# Mutating a nanobody against a CARD domain-containing protein

The starting design is a nanobody (VHH) that sits against a mostly helical patch of a CARD domain-containing protein from Poeciliinae. The target sequence may be just one domain of that protein.

Target: MNLVPVRPKFVEKVSEEILKRLLDDLLSDGVFNHSEIEGILQKNPIRADKARDTIDAVMNKGQRACRLMIKRLHHRDPTLSNQKKLNI

Starting design: EVQLVESGGGLVQPGGSLRLSCAASDYTGRIASMGWYRQAPGKGREFVAAINSRGNTNYADSVKGRFTISRDNSKNTVYLQMNSLRAEDTAVYYCAALITRSLLRTYWGQGTQVTVSS

This is the structural model for those sequences.
């Protein structure tokens, strides 16, 4: 999965603002539904835990979900997705 | 202030039907998704159904085939048609909305009581 190399920096560095914008993008893309997003937000009061839950859930959804997340993350904060060419 | 106003709750016999509605007002930005949660006495709040801005719906397994979520053309009002009601559906039903102005946030209504009792 192409998100594996992204995971450590994403969890450490993603702001709550970028994370919520990313969740909105993934909702629009159909990667997450309402209940999954609400679950991520409600279960995880700490930013890093929200980030872990988000990226792990996307990785569990398969290659298409991962490609969509990489695309959306690159748009929102390219420093967190900064890797050579899409390799998914 | 964002307001979500539920209506349509009430007392109904098993096997009966109710239709809930929820209207969002006094918001800015975009409604990304609207839906319903419910909470029975002594239990946690559980997801029931939602519809996103693209019209995609999702349902809790316990209500699939019995409940239908829909929305009006303005996309700021959602409806929950509840058919084949059971005693287990007794709960306070809360409207929930994911709304984004600059950031995505959750907003809740005050709830409407649904009681299924013979």
């Amino acid at each position: 999965m192409n998100l594996v190399p992204v995971r450590p920096k994403f969890v450490e560095k993603v702001s709550e603002e970028i994370l919520k914008r990313l969740l909105d993008d993934l909702l629009s893309d159909g990667v997450f539904n309402h209940s999954e997003i609400e679950g991520i937000l409600q279960k995880n009061p700490i930013r890093a835990d929200k980030a872990r839950d988000t990226i792990d859930a996307v990785m569990n959804k398969g290659q298409r979900a991962c490609r969509l997340m990489i695309k959306r993350l690159h748009h929102r904060d390219p420093t967190l997705s900064n890797q050579k060419k899409l390799n998914i | 202030e964002v307001q979500l106003v539920e209506s349509g709750g009430g007392l109904v016999q098993p096997g009966g039907s109710l239709r809930l509605s929820c209207a969002a007002s006094d918001y800015t930005g975009r409604i990304a998704s609207m839906g319903w949660y419910r909470q029975a006495p002594g239990k946690g709040r559980e997801f029931v159904a939602a519809i996103n801005s693209r019209g995609n719906t999702n349902y809790a397994d316990s209500v699939k085939g019995r409940f239908t979520i829909s929305r009006d053309n303005s996309k700021n009002t959602v409806y929950l048609q509840m058919n084949s009601l059971r005693a287990e559906d007794t709960a306070v039903y809360y409207c929930a909305a994911l709304i984004t102005r600059s950031l995505l946030r959750t907003y809740w209504g005050q709830g409407t009581q649904v009681t299924v009792s013979s």

Numbering runs sequentially along each chain, without an antibody scheme. The binder's S33, A50 and L98 gather around target H34, while its Y37 and T106 meet target E38. Binder R30 pairs with target D24, and binder R54 reaches target S28.

All structures here are modelled, so every effect on binding is a prediction. Each trial mutates the working design, the best so far, which at first is the starting design.

## Trial 1: A32W

Q: Does A32W in CDR1 damage the interface?

A: Yes, predicted binding suffers. Alanine only grazes target D24 and L27, and with tryptophan the binder has no reliable pose. The large ring may not fit.

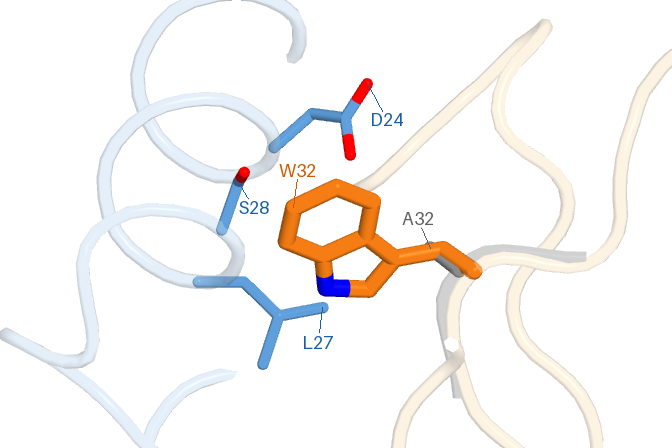
A32W overlaid on the earlier pose, with the old side chain gray, the new one orange, and target D24, L27 and S28 blue. Here and below, any dashes link polar atoms that lie close in one sampled model; the text goes by what most predictions agree on, which may be fewer bonds.

## Trial 2: S33R

Q: Up, down or flat: binding after S33R in CDR1?

A: Down, by prediction. Serine lies against target H34 and hydrogen-bonds to it. Arginine leaves the docking uncertain, perhaps because it is too long for such a close contact.

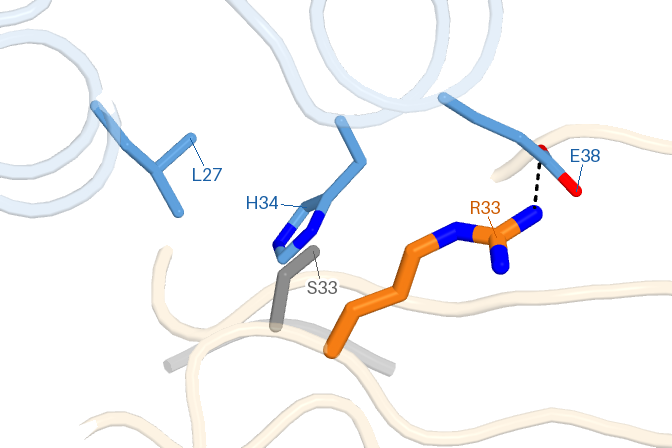
S33R with target L27, H34 and E38.

## Trial 3: S33T

Q: What verdict does S33T earn?

A: Unfavourable; expected binding falls. Threonine retains a hydroxyl that could bond to target H34, yet no convincing complex forms. Even one added methyl may crowd the site.

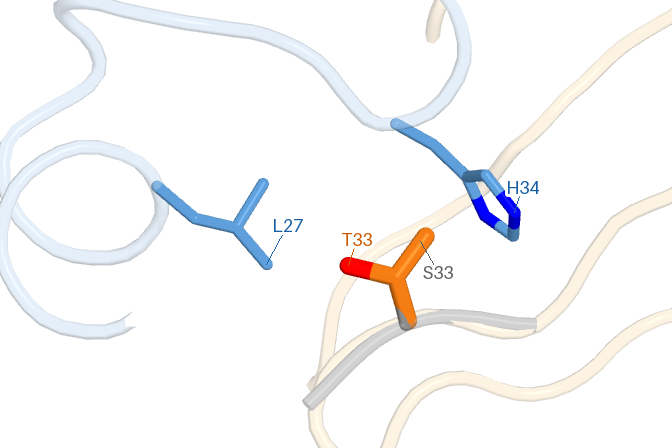
S33T overlaid on the earlier pose, with target L27 and H34.

## Trial 4: T106L

Q: Does T106L in CDR3 harm the interface?

A: No, predicted binding holds. Threonine hydrogen-bonds to target E38, whereas leucine rests against E38 and Q42. Wider packing may offset the lost bond. With no clear gain, the working design keeps T106.

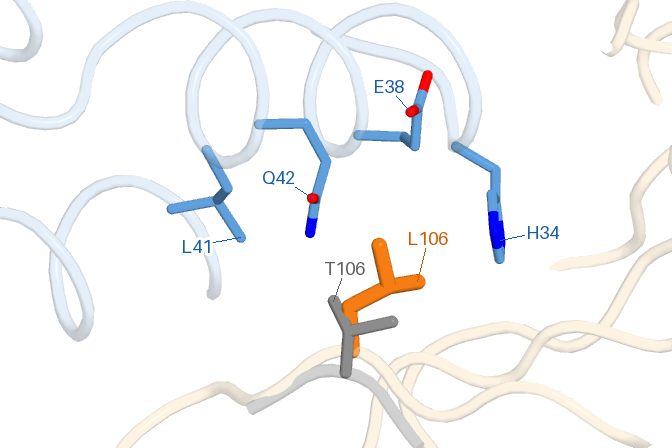
T106L with target H34, E38, L41 and Q42.

## Trial 5: R30P

Q: Is binding up, down or flat after R30P in CDR1?

A: Down, as modelled. Proline cannot make arginine's salt bridge to target D24, and the binder's placement becomes doubtful. The missing charge is a plausible cause, though proline also constrains the backbone.

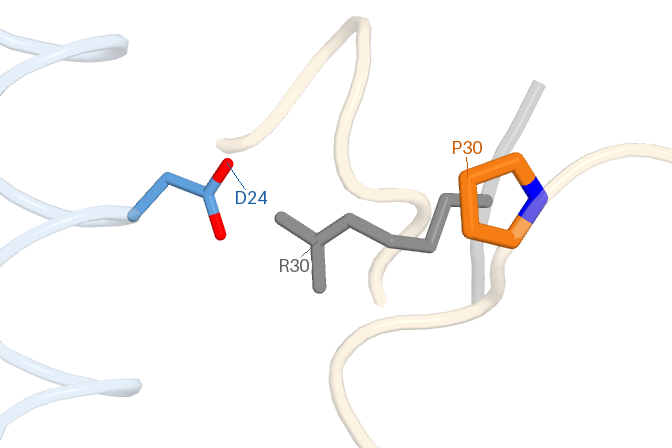
R30P overlaid on the earlier pose, with target D24.

## Trial 6: S33H

Q: How would you judge S33H?

A: Unfavourable; computed binding drops. An imidazole replaces the hydroxyl that bonds to target H34, and no dependable pose emerges. Hydrogen-bonding ability apparently cannot make up for bulk.

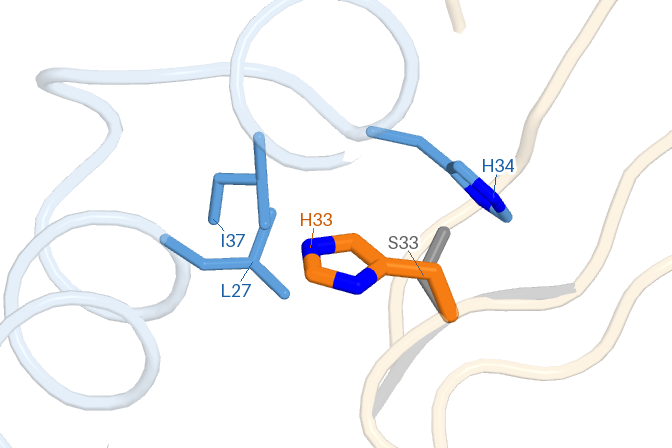
S33H overlaid on the earlier pose, with target L27, H34 and I37.

## Trial 7: T100N

Q: Does T100N in CDR3 weaken the interface?

A: Yes, binding is expected to suffer. Threonine merely brushes target D24, yet the asparagine variant cannot be placed with confidence. So faint a contact does not explain the loss.

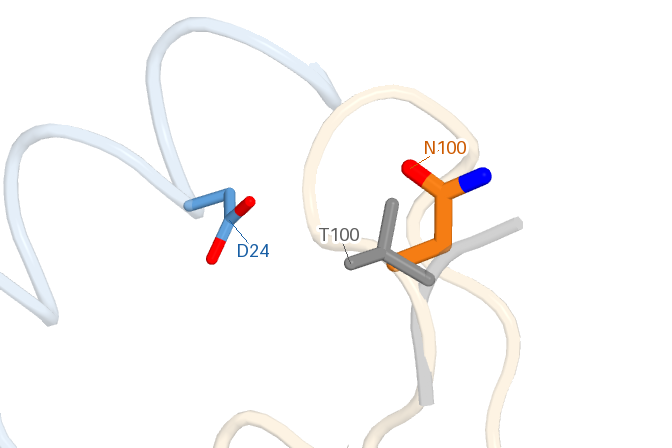
T100N overlaid on the earlier pose, with target D24.

## Trial 8: S33L

Q: Does binding rise, fall or hold with S33L?

A: It is predicted to fall. Leucine is larger than serine and has no hydroxyl to offer target H34. Either change could account for the unsettled pose.

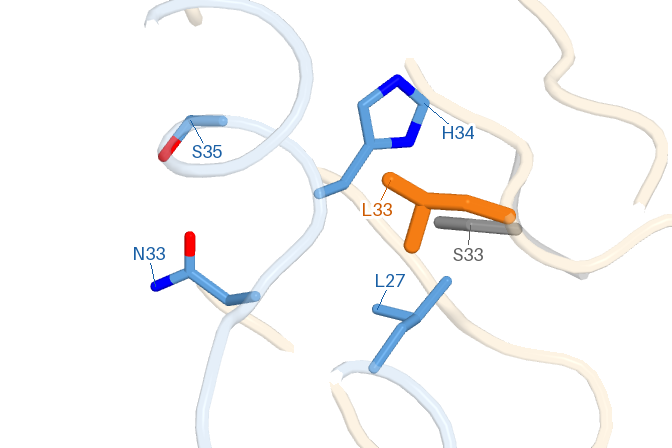
S33L overlaid on the earlier pose, with target L27, N33, H34 and S35.

## Trial 9: S33N

Q: What is the verdict on S33N?

A: Unfavourable; modelled binding declines. Even a modest polar amide gives no trustworthy pose, suggesting that the contact with target H34 depends on serine's particular size and geometry.

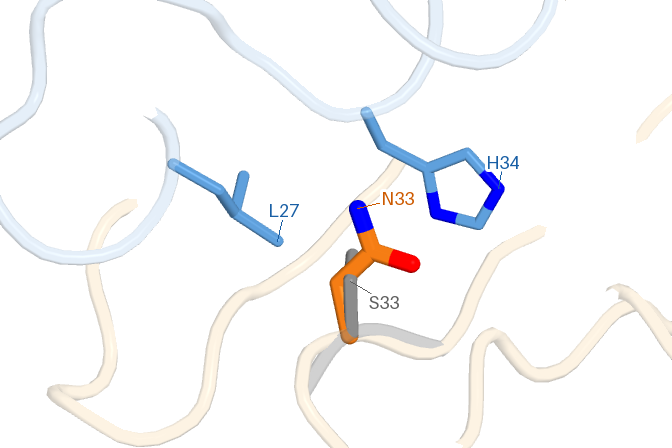
S33N overlaid on the earlier pose, with target L27 and H34.

## Trial 10: N58Y

Q: Is N58Y in CDR2 damaging?

A: Yes, predicted binding weakens. The binder's asparagine nestles against N33 in a target loop. Tyrosine makes the docking unreliable, possibly because its ring needs more room.

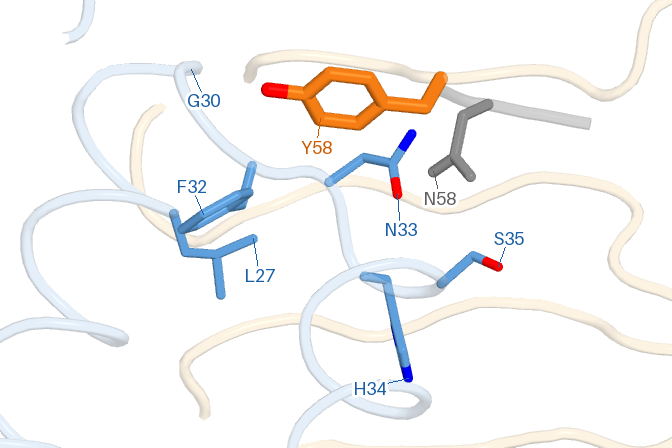
N58Y with target L27, G30, F32, N33, H34 and S35.

## Trial 11: A32Q

Q: Up, down or flat: binding after A32Q?

A: Down, by prediction. Like tryptophan, glutamine yields no secure pose, so the space beside target D24 and L27 probably suits a small residue. The working design is still the starting sequence.

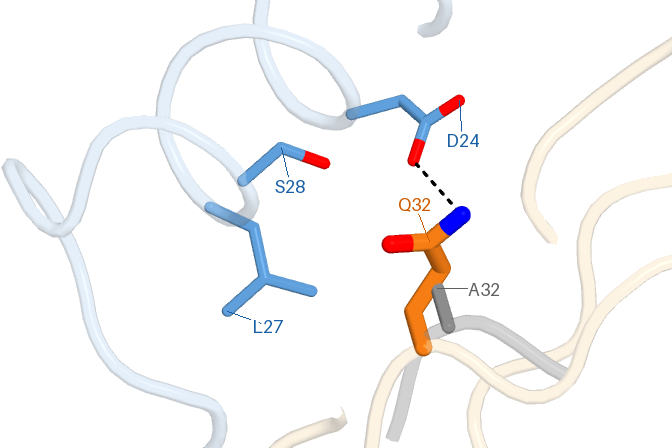
A32Q with target D24, L27 and S28.

## Trial 12: L103G

Q: How would you rate L103G in CDR3?

A: Highly favourable; predicted binding rises sharply. Leucine leans on target E17, while glycine only skims target K20 and R21. The gains lie elsewhere: binder L104 forms a backbone-to-backbone hydrogen bond with target K20, binder T100 settles against target D24, and framework W108 meets target E38. Binder R54 and T106 lose their packing against target S28 and E38, respectively.

Glycine permits backbone angles that leucine disfavours, which may let the loop seat better. L103G enters the working design.

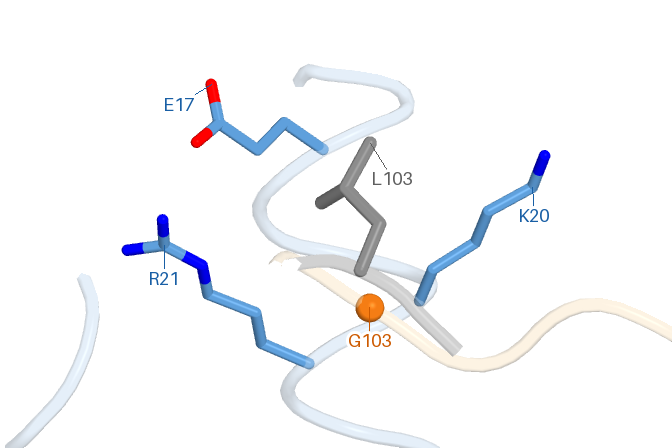
L103G with target E17, K20 and R21.

## Trial 13: R54G

Q: Does R54G in CDR2 hurt the interface?

A: Yes, predicted binding suffers badly. Arginine hydrogen-bonds to both the backbone and side chain of target S28. Glycine has no such reach, and the uncertain pose suggests that an anchor is lost.

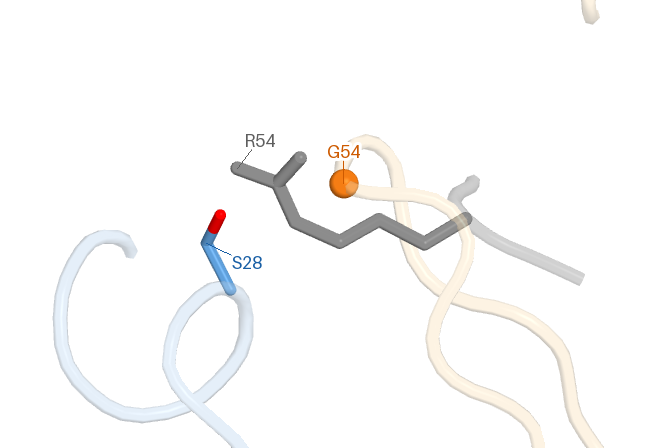
R54G with target S28.

## Trial 14: R54Y

Q: Is binding higher, lower or level after R54Y?

A: Far lower, as computed. Tyrosine lies against target S28 and hydrogen-bonds to it, but arginine's bond to the S28 backbone is gone. That bond may matter in this setting, though the contacts hardly explain so large a drop. R54 stays.

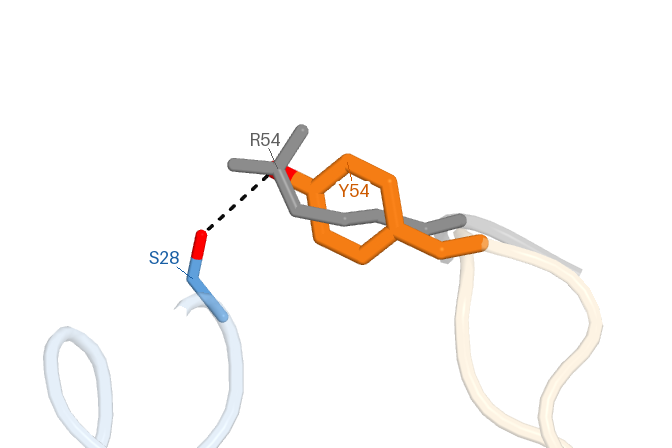
R54Y with target S28.

## Trial 15: R30I

Q: What verdict would you give R30I?

A: Very unfavourable; expected binding falls steeply. The salt bridge to target D24 is removed, and no reliable pose remains. Isoleucine and proline both lack arginine's positive charge, which points to the ion pair as the shared loss.

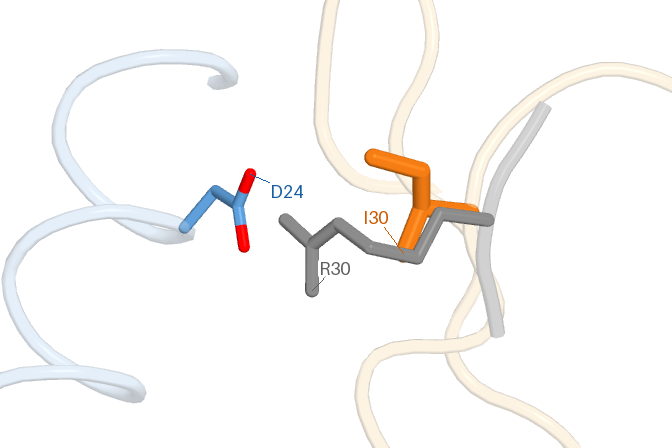
R30I overlaid on the earlier pose, with target D24.

## Trial 16: T106H

Q: Does T106H damage the interface?

A: No, it is predicted to benefit binding. In the working design, threonine now only grazes target E38 and L41. Histidine hydrogen-bonds to target H34 and packs against H34 and E38, while framework Y37 gains a hydrogen bond to E38.

A polar ring seems useful because it can both pack and bond. Leucine offers packing alone, although its neutral result comes from a different background. T106H is carried forward.

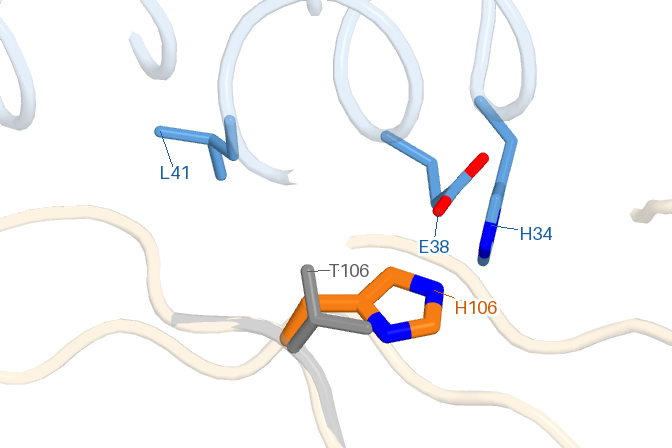
T106H with target H34, E38 and L41.

## Trial 17: R54Y

Q: Up, down or flat: binding after R54Y on the current working design?

A: Up, by prediction. Arginine here bonds only to the backbone of target S28. Tyrosine lies across target L27 and S28 and hydrogen-bonds to D24, a fit that suits a ring tipped with a hydroxyl. Binder T100 loses its packing against target D24, and binder S102 loses its backbone bond to target R21.

Only T106H separates this variant from that of trial 14, so H106 may seat the binder in a way that lets tyrosine reach new partners. R54Y is kept.

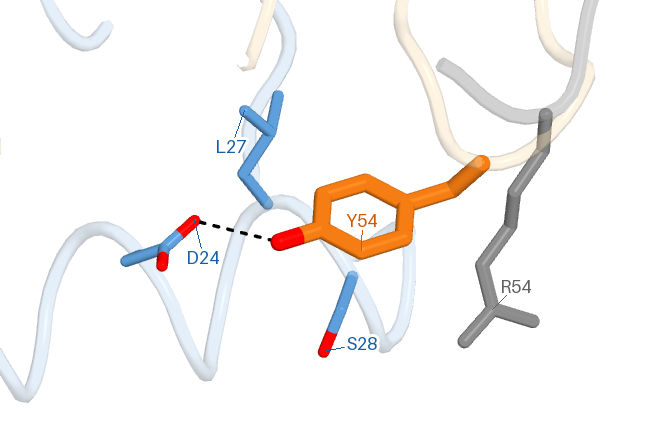
R54Y with target D24, L27 and S28.

## Trial 18: R105G

Q: How would you judge R105G in CDR3?

A: Unfavourable; modelled binding goes down. Arginine sits near the like charge of target K20, and glycine makes no lasting contact. Relieving repulsion should help, so the contacts do not explain this result.

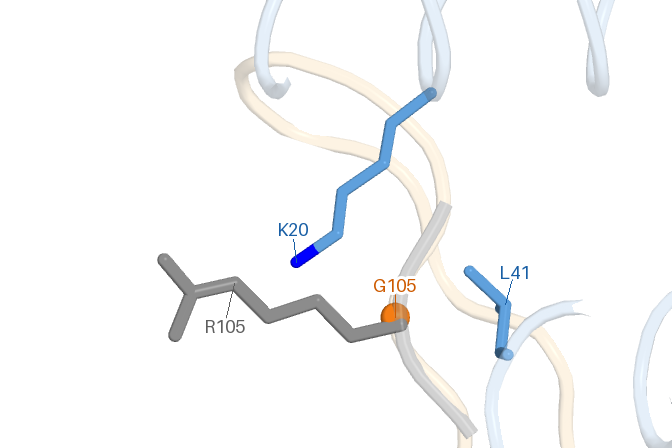
R105G with target K20 and L41.

## Trial 19: R105H

Q: Does R105H harm the interface?

A: Yes, predicted binding suffers greatly. Histidine rests against target K20 in place of the like-charge pairing, but other contacts shift. Binder Y54 trades its hold on target D24 and L27 for a hydrogen bond to S28, binder T100 bonds and packs with D24 instead, and binder H106 stops packing against target H34. Since both replacements do worse, R105 may support the loop's arrangement, and it stays.

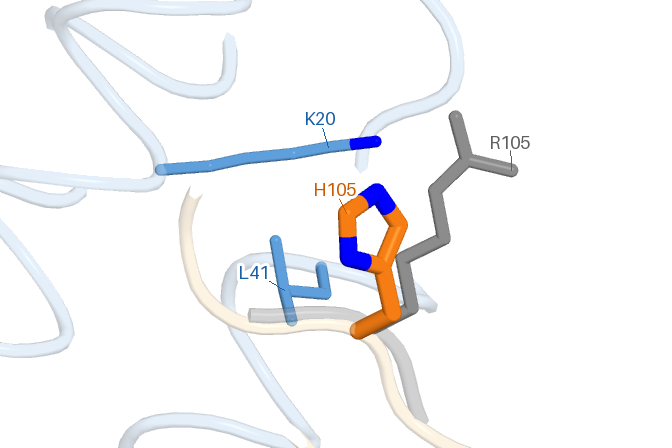
R105H with target K20 and L41.

## What this target wants

The best design carries R54Y/L103G/T106H. It has a confidently modelled interface and is predicted to bind far better than the start.

Final design: EVQLVESGGGLVQPGGSLRLSCAASDYTGRIASMGWYRQAPGKGREFVAAINSYGNTNYADSVKGRFTISRDNSKNTVYLQMNSLRAEDTAVYYCAALITRSGLRHYWGQGTQVTVSS

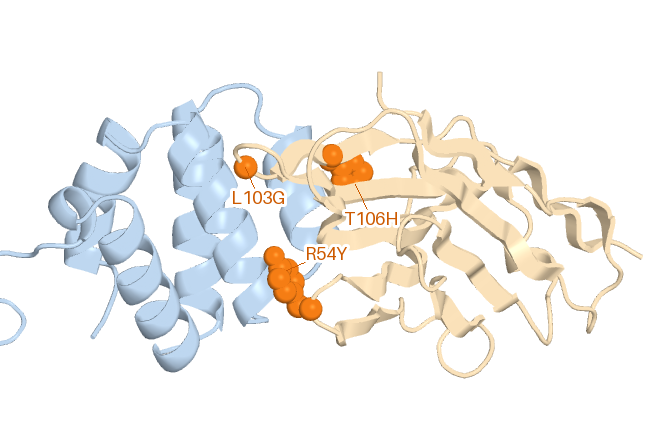
The final complex, with the target pale blue, the binder pale orange and the side chains changed by R54Y/L103G/T106H as orange spheres.

Around target H34 and E38, the predictions favour a small serine at binder position 33 and a histidine at 106, supported by the binder's Y37, A50, L98 and W108. At target D24, they favour the positive charge of binder R30. Tyrosine at binder position 54 adds a bond to D24 and covers target L27 and S28, but it is favoured only with H106 present.

In CDR3, the predictions prefer glycine at 103. Its neighbour L104 bonds to the backbone of target K20 and lays a hydrophobic side chain against target L23, D24 and I37. Binder R105 is favoured despite the nearby like charge.

On the binder, the predictions argue against enlarging A32 or S33, removing the charge at 30, and placing glycine at 54, tyrosine at 58 or asparagine at 100.